The target is a bacterial ABM domain-containing protein.

Target sequence: MTEQILFRNVMKITEGSLEPFREAVRQAIEFVERNGPQIMVRTFIDEQEMRAVSFQLYRNCEDVLRHWEISDPHIRAVSKHCSVEKFEVYGNPSDEVAAGLSQFLSDGRGQIMNPLAGFTRF

Starting binder: MSAEEKKEMREEFAARLLRRFLRRIRENPGGEPSPEEFFYFFSFMRFLLNADDEDEDVLLLMLLF

Co-folded model of the target and the binder:
């Protein structure tokens, strides 16, 4: 339970890129569904604001690192159509996970929130 | 943060991942990475070692997606 780690990623979609963004995200999600260790990945979109949010749930930090070792080839296509506005890490990231995110935590786009209380049935 | 400091952070991260990857291979006989897993891993290592400021959002999305 306390080993689980959840990422929330907020993306601002590039003006004029809505449909290419949708397609790139769909392909990236299909790739990680087949190849990644996440127990949940869900993405959401607000077309009026041109903003999208993704959530990724991992059983533990070891699985985060295993995902990072398997580069999703579709991410470059996603990056062409958005920028990361901010992200949040919910859980207890290990030193290695924190090291991977440290540059971006230092530039003020990210934050870590440690567990308070909760449960997962799936 | 300076470009040099960012580069050092990426290099340290890459080094940590490499040590972990090699440890996993050494400690789990019969669970060795496939050629495809080797390809993806070393492609990511190459990206980390050659990335610059223009690659930052690509890297961040790779970590968050």
């Amino acid at each position: 339970m306390t080993e689980q780690i959840l990422f929330r990623n907020v993306m601002k979609i590039t003006e004029g890129s809505l449909e290419p963004f949708r397609e790139a995200v769909r392909q990236a999600i299909e790739f990680v569904e087949r190849n990644g260790p996440q127990i949940m990945v869900r993405t959401f979109i607000d077309e009026q604001e041109m903003r999208a949010v993704s959530f990724q749930l991992y059983r533990n930090c070891e699985d985060v690192l295993r995902h990072w070792e398997i580069s999703d080839p579709h991410i470059r296509a996603v990056s062409k159509h958005c920028s990361v506005e901010k992200f949040e890490v919910y859980g207890n990231p290990s030193d290695e996970v924190a090291a991977g995110l440290s540059q971006f935590l230092s530039d003020g786009r990210g934050q870590i929130m440690n567990p308070l209380a909760g449960f997962t049935r799936f | 943060m300076s470009a040099e400091e960012k580069k050092e952070m990426r290099e340290e991260f890459a080094a940590r991942l490499l040590r972990r990857f090699l440890r996993r291979i050494r400690e789990n006989p019969g669970g060795e990475p496939s050629p495809e897993e080797f390809f993806y891993f070393f492609s990511f290592m190459r990206f980390l070692l050659n990335a610059d400021d223009e690659d930052e959002d690509v890297l961040l999305l790779m970590l968050l997606f």

Every structure and binding outcome here is a computed prediction, with no affinity measurement behind it.

Candidate R24F comes back with predicted affinity sharply down. In the starting design, R24 on the binder's first helix forms a salt bridge with target E69. The variant has no reliable pose, but phenylalanine cannot pair with a carboxylate in that way, so the lost charge is a plausible cause.

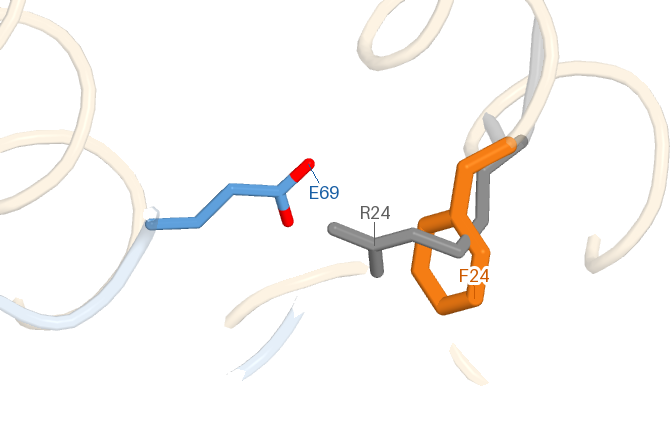
R24F overlaid on the earlier pose beside target E69, with the old side chain gray, the new one orange and target residues blue. Only one of the repeated predictions is pictured each time, with dashes for its possible hydrogen bonds; the text counts only contacts that most of the models share.

Here is the call for K6L/M9L/R16K/F41Y: predicted binding is far down. In the working design, still the starting sequence, K6 rests on target Q103, M9 on S102 and Q103, and F41 on E69, while R16 grazes D95, E96 and A99. The variant cannot be placed with confidence, and no single replacement can be blamed.

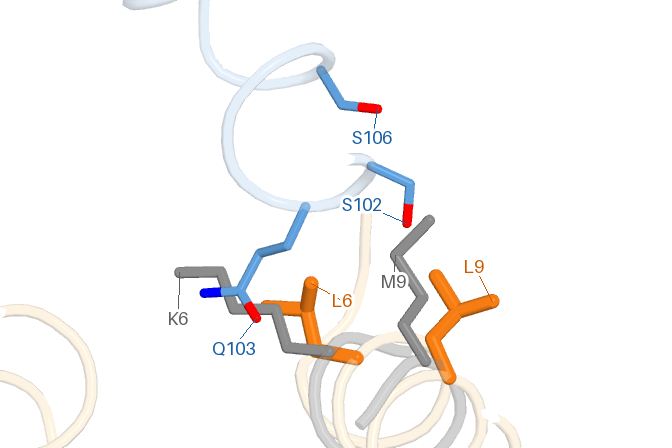
M9L and K6L overlaid on the earlier pose, near target S102, Q103 and S106.

For the L61Y variant, the interface is predicted to bind worse. L61, on the binder's third helix, sits against target M11, S79 and V84. Tyrosine trades V84 for V78, while binder M62 loses target I75 and binder F65 loses M11. The larger, more polar ring probably unsettles its neighbors in this mostly nonpolar site.

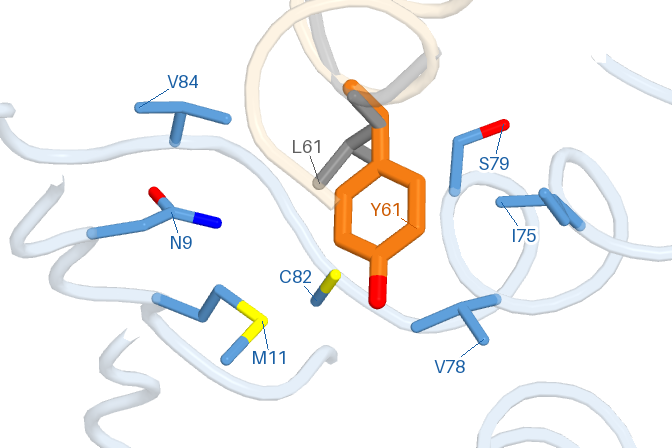
L61Y among target residues including M11, V78, S79 and V84.

Candidate K6S registers a drop in predicted affinity. Lysine lies against target Q103, which the short serine hardly reaches. New contacts elsewhere, including binder M1 on Q103, apparently do not make up for the long side chain.

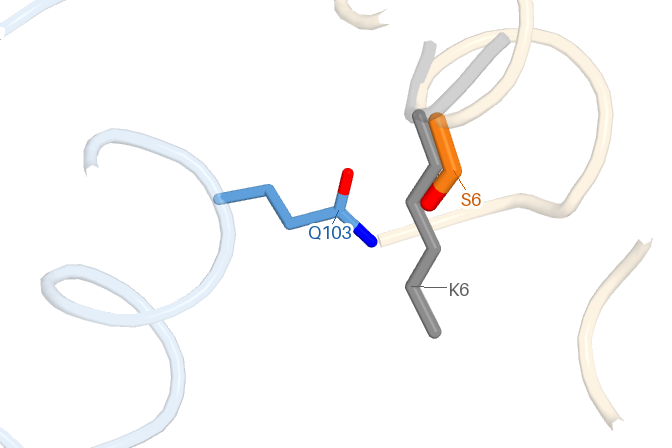
K6S beside target Q103.

The call for R20H is that predicted binding is up. Arginine forms a salt bridge with target E62 and leans on target L65. Histidine keeps the L65 contact and hydrogen-bonds to both E62 and E69. Nearby, binder L17 gains contacts with target L65 and E69, and binder F21 gains a backbone hydrogen bond to E69. The compact ring may let the first helix settle closer, and this candidate becomes the working design.

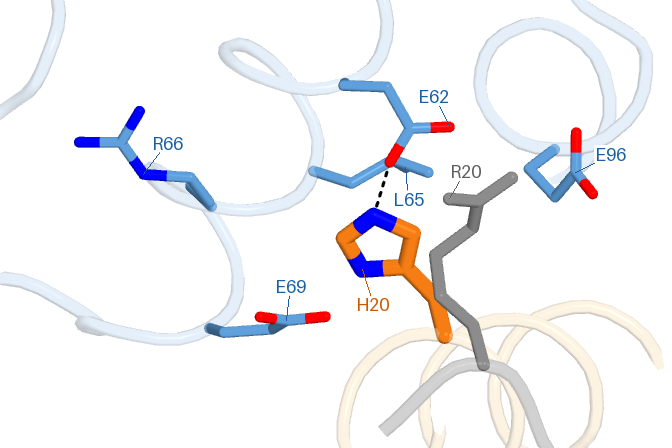
R20H with target E62, L65, R66, E69 and E96.

With L60F, the interface is expected to bind worse. Binder L60 nestles against target V84, F87 and F104, and phenylalanine keeps these while adding R109. Other contacts shift both ways, with binder L63 losing target L101 and F47 losing R76. The extra bulk may displace the third helix, though the contacts do not settle the matter.

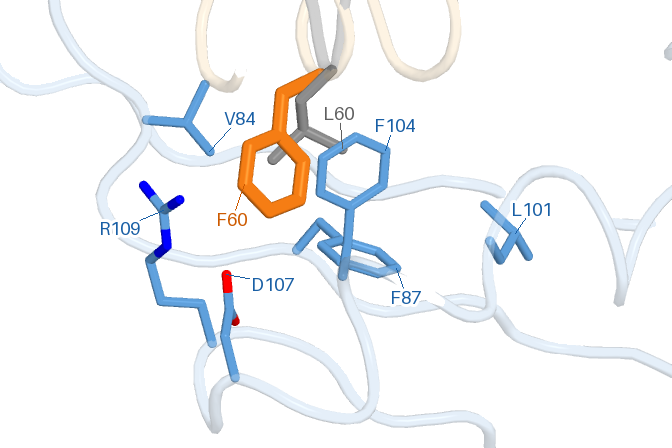
L60F among target residues including V84, F87, F104 and R109.

Candidate F21Y/E56D/M62Y/F65L shows a rise in predicted affinity. Y21 keeps the backbone hydrogen bond to target E69. D56 still hydrogen-bonds to target Q103, now touches F104, and at this stage avoids the close approach to the like-charged D107. Y62 adds target S71 to the existing I75 contact. At the binder's tip, leucine gives up much of phenylalanine's reach, including target M11, V25 and I29, but retains I75 and V78 and gains a backbone hydrogen bond to Q56. Credit cannot be divided among the four, and all enter the working design.

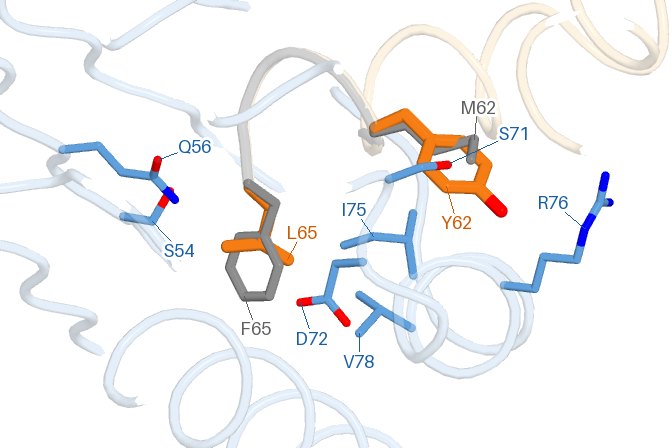
F65L and M62Y with target residues including Q56, S71, I75 and V78.

For R10K/R16L/F44L/F47Y, the call is that predicted binding is far down. Beforehand, binder R16 rests on target E96 and F44 on S71, while R10 and F47 only brush Q103 and R76, respectively. No trustworthy pose emerges, and these modest contacts do not explain so large a fall.

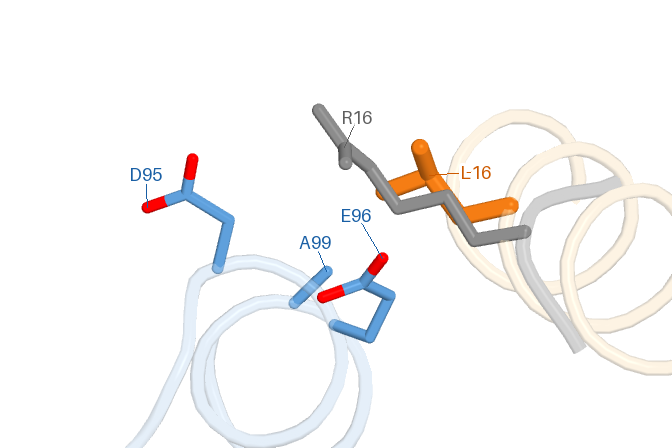
R16L near target D95, E96 and A99.

The F47L variant is predicted to bind the target worse. Either side chain at this second-helix position only skims target R76, so the local contacts say little. Binder L17 loses target L65 while Y40 gains S71, hinting that the ring helps position the binder's helices.

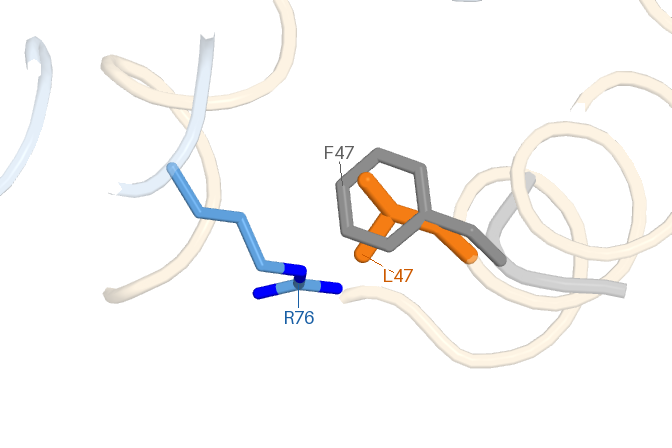
F47L beside target R76.

Candidate F13H/H20E/R24K/L59I comes back with predicted affinity steeply down. In the working design, F13 covers target W68, A99 and G100, and L59 touches F104. H20 hydrogen-bonds to target E62 and E69, and R24 pairs with E69 despite lying near the positive R66. The variant's pose is uncertain. A glutamate facing two target glutamates is a natural suspect, but it is not tested alone.

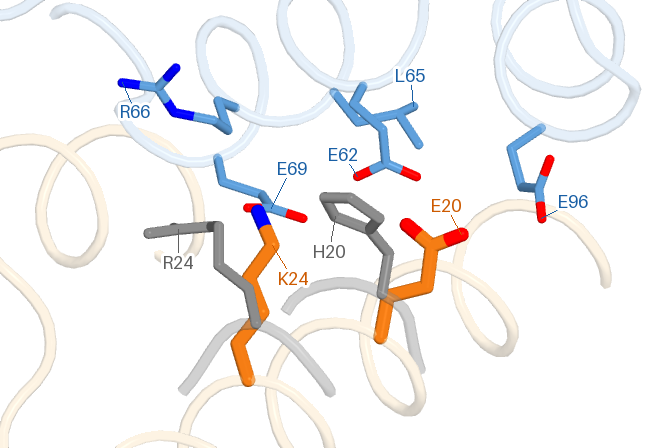
H20E and R24K overlaid on the earlier pose, near target residues including E62, R66 and E69.

Here is the call for Y40R: predicted binding is up. Tyrosine, on the binder's second helix, rests on target P73. Arginine keeps that contact, reaches F31 and hydrogen-bonds to the backbone of I70. Its long stem and hydrogen-donating tip seem to suit a site offering both nonpolar surface and a backbone carbonyl. Although binder L63 loses target F104, Y40R joins the working design.

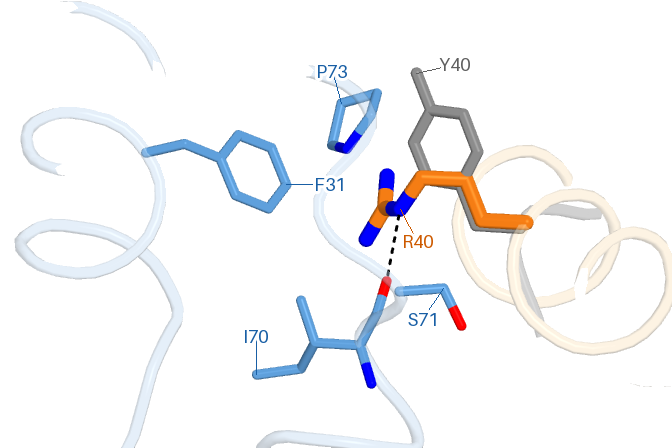
Y40R with target F31, I70, S71 and P73.

For the K6R/R16Q/L63W/L64Q variant, the interface is predicted to bind far worse. Binder K6 and R16 normally touch target Q103 and E96. L63 fits against target W68 and L101, and L64 against F7, N9 and F87, with backbone hydrogen bonds to W68 and Q56, respectively. The model finds no dependable placement for the variant. Crowding by tryptophan or burial of a polar glutamine could be responsible, but neither is isolated.

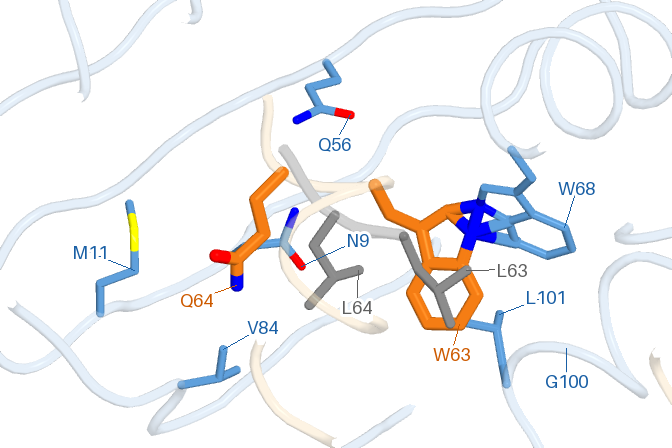
L63W and L64Q among target residues including N9, Q56, W68 and L101.

Candidate L17E registers a large drop in predicted affinity. Binder L17 lies against target L65, W68 and E69. With no credible pose for the variant, the reason is an inference: glutamate removes nonpolar packing and brings a negative charge close to E69.

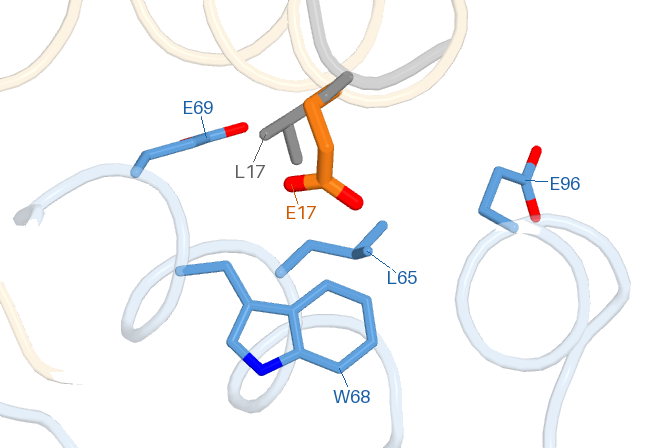
L17E overlaid on the earlier pose, near target L65, W68, E69 and E96.

The call for M1P is that predicted binding is flat. The binder's first residue moves from target Q103 and S106 to S106 and D107, while binder R40 loses target F31 and L61 loses V78. These shifts seem to matter little, and the working design keeps methionine.

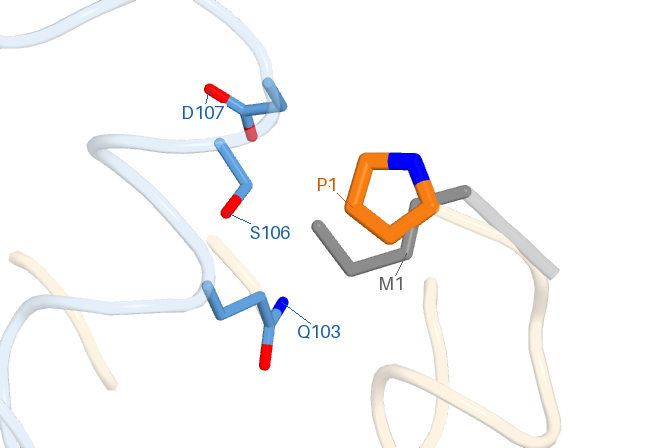
M1P with target Q103, S106 and D107.

With M1R/F13T/L64V/L65M, the interface is expected to bind worse. R1 gains a hydrogen bond to target S106, but T13 retains only G100, giving up W68 and A99. V64 keeps its packing partners and M65 adds target V25, yet both positions lose their backbone hydrogen bonds to Q56. The missing ring and the looser tail are both plausible causes.

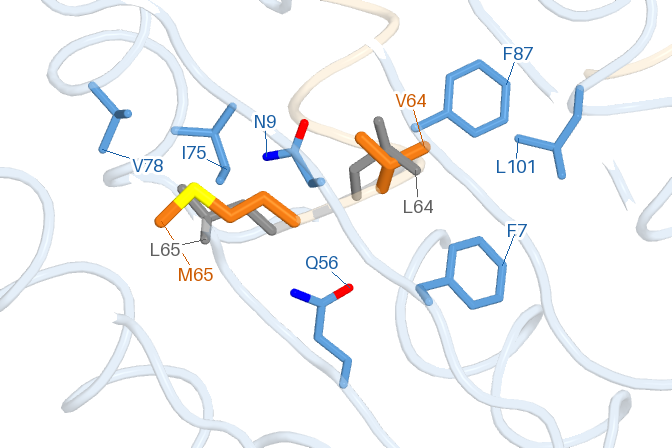
L65M and L64V with target residues including F7, Q56, I75 and F87.

Candidate M1S leaves predicted affinity about level. Serine gives up methionine's contacts with target Q103 and S106 and makes no lasting ones of its own, while binder D57 gains a hydrogen bond to the backbone of target V84. As with proline, position 1 appears to contribute little, and the replacement is not kept.

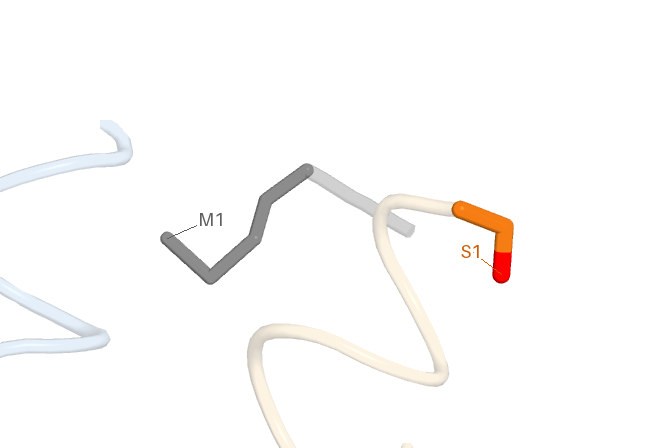
M1S, with the old binder overlaid on the new pose and no target residue close enough to draw.

The best design overall carries R20H/F21Y/Y40R/E56D/M62Y/F65L. It is predicted to bind far better than the start, with a confidently modelled interface.

Final binder: MSAEEKKEMREEFAARLLRHYLRRIRENPGGEPSPEEFFRFFSFMRFLLNADDEDDDVLLLYLLL

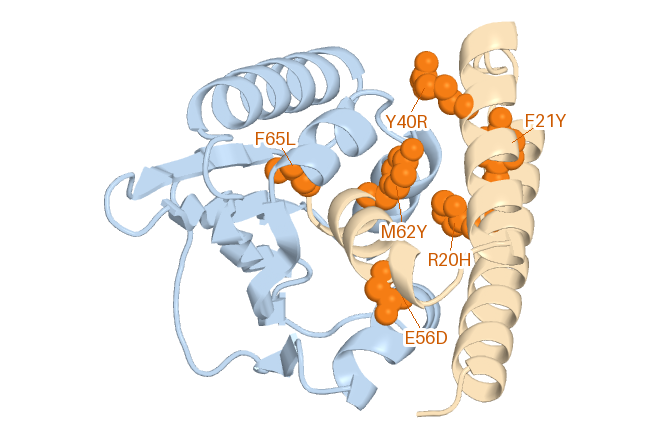
The whole final complex, with the target pale blue, the binder pale orange and side chains that differ from the start as orange spheres.

The predictions favor a first helix that matches the target's stretch from E62 to E69: leucine at 17 against target L65 and W68, histidine at 20 bonding to both glutamates, and arginine at 24 pairing with E69. A long side chain at 6 suits target Q103, and the ring at 13 looks worth keeping, though it is only changed in combination. On the second helix, they favor arginine at 40, reaching the backbone of target I70, and phenylalanine over leucine at 47.

At the binder's far end, they favor leucines at 60 and 61 against target M11, V84, F87 and F104. Evidence from combined replacements also supports tyrosine at 62 and leucines at 63 to 65, with backbone hydrogen bonds to target W68 and Q56. Position 1 is tolerant. The predictions argue against aromatic bulk at 60 or 61, negative charge facing target E62 and E69, and loss of the positive charge at 24.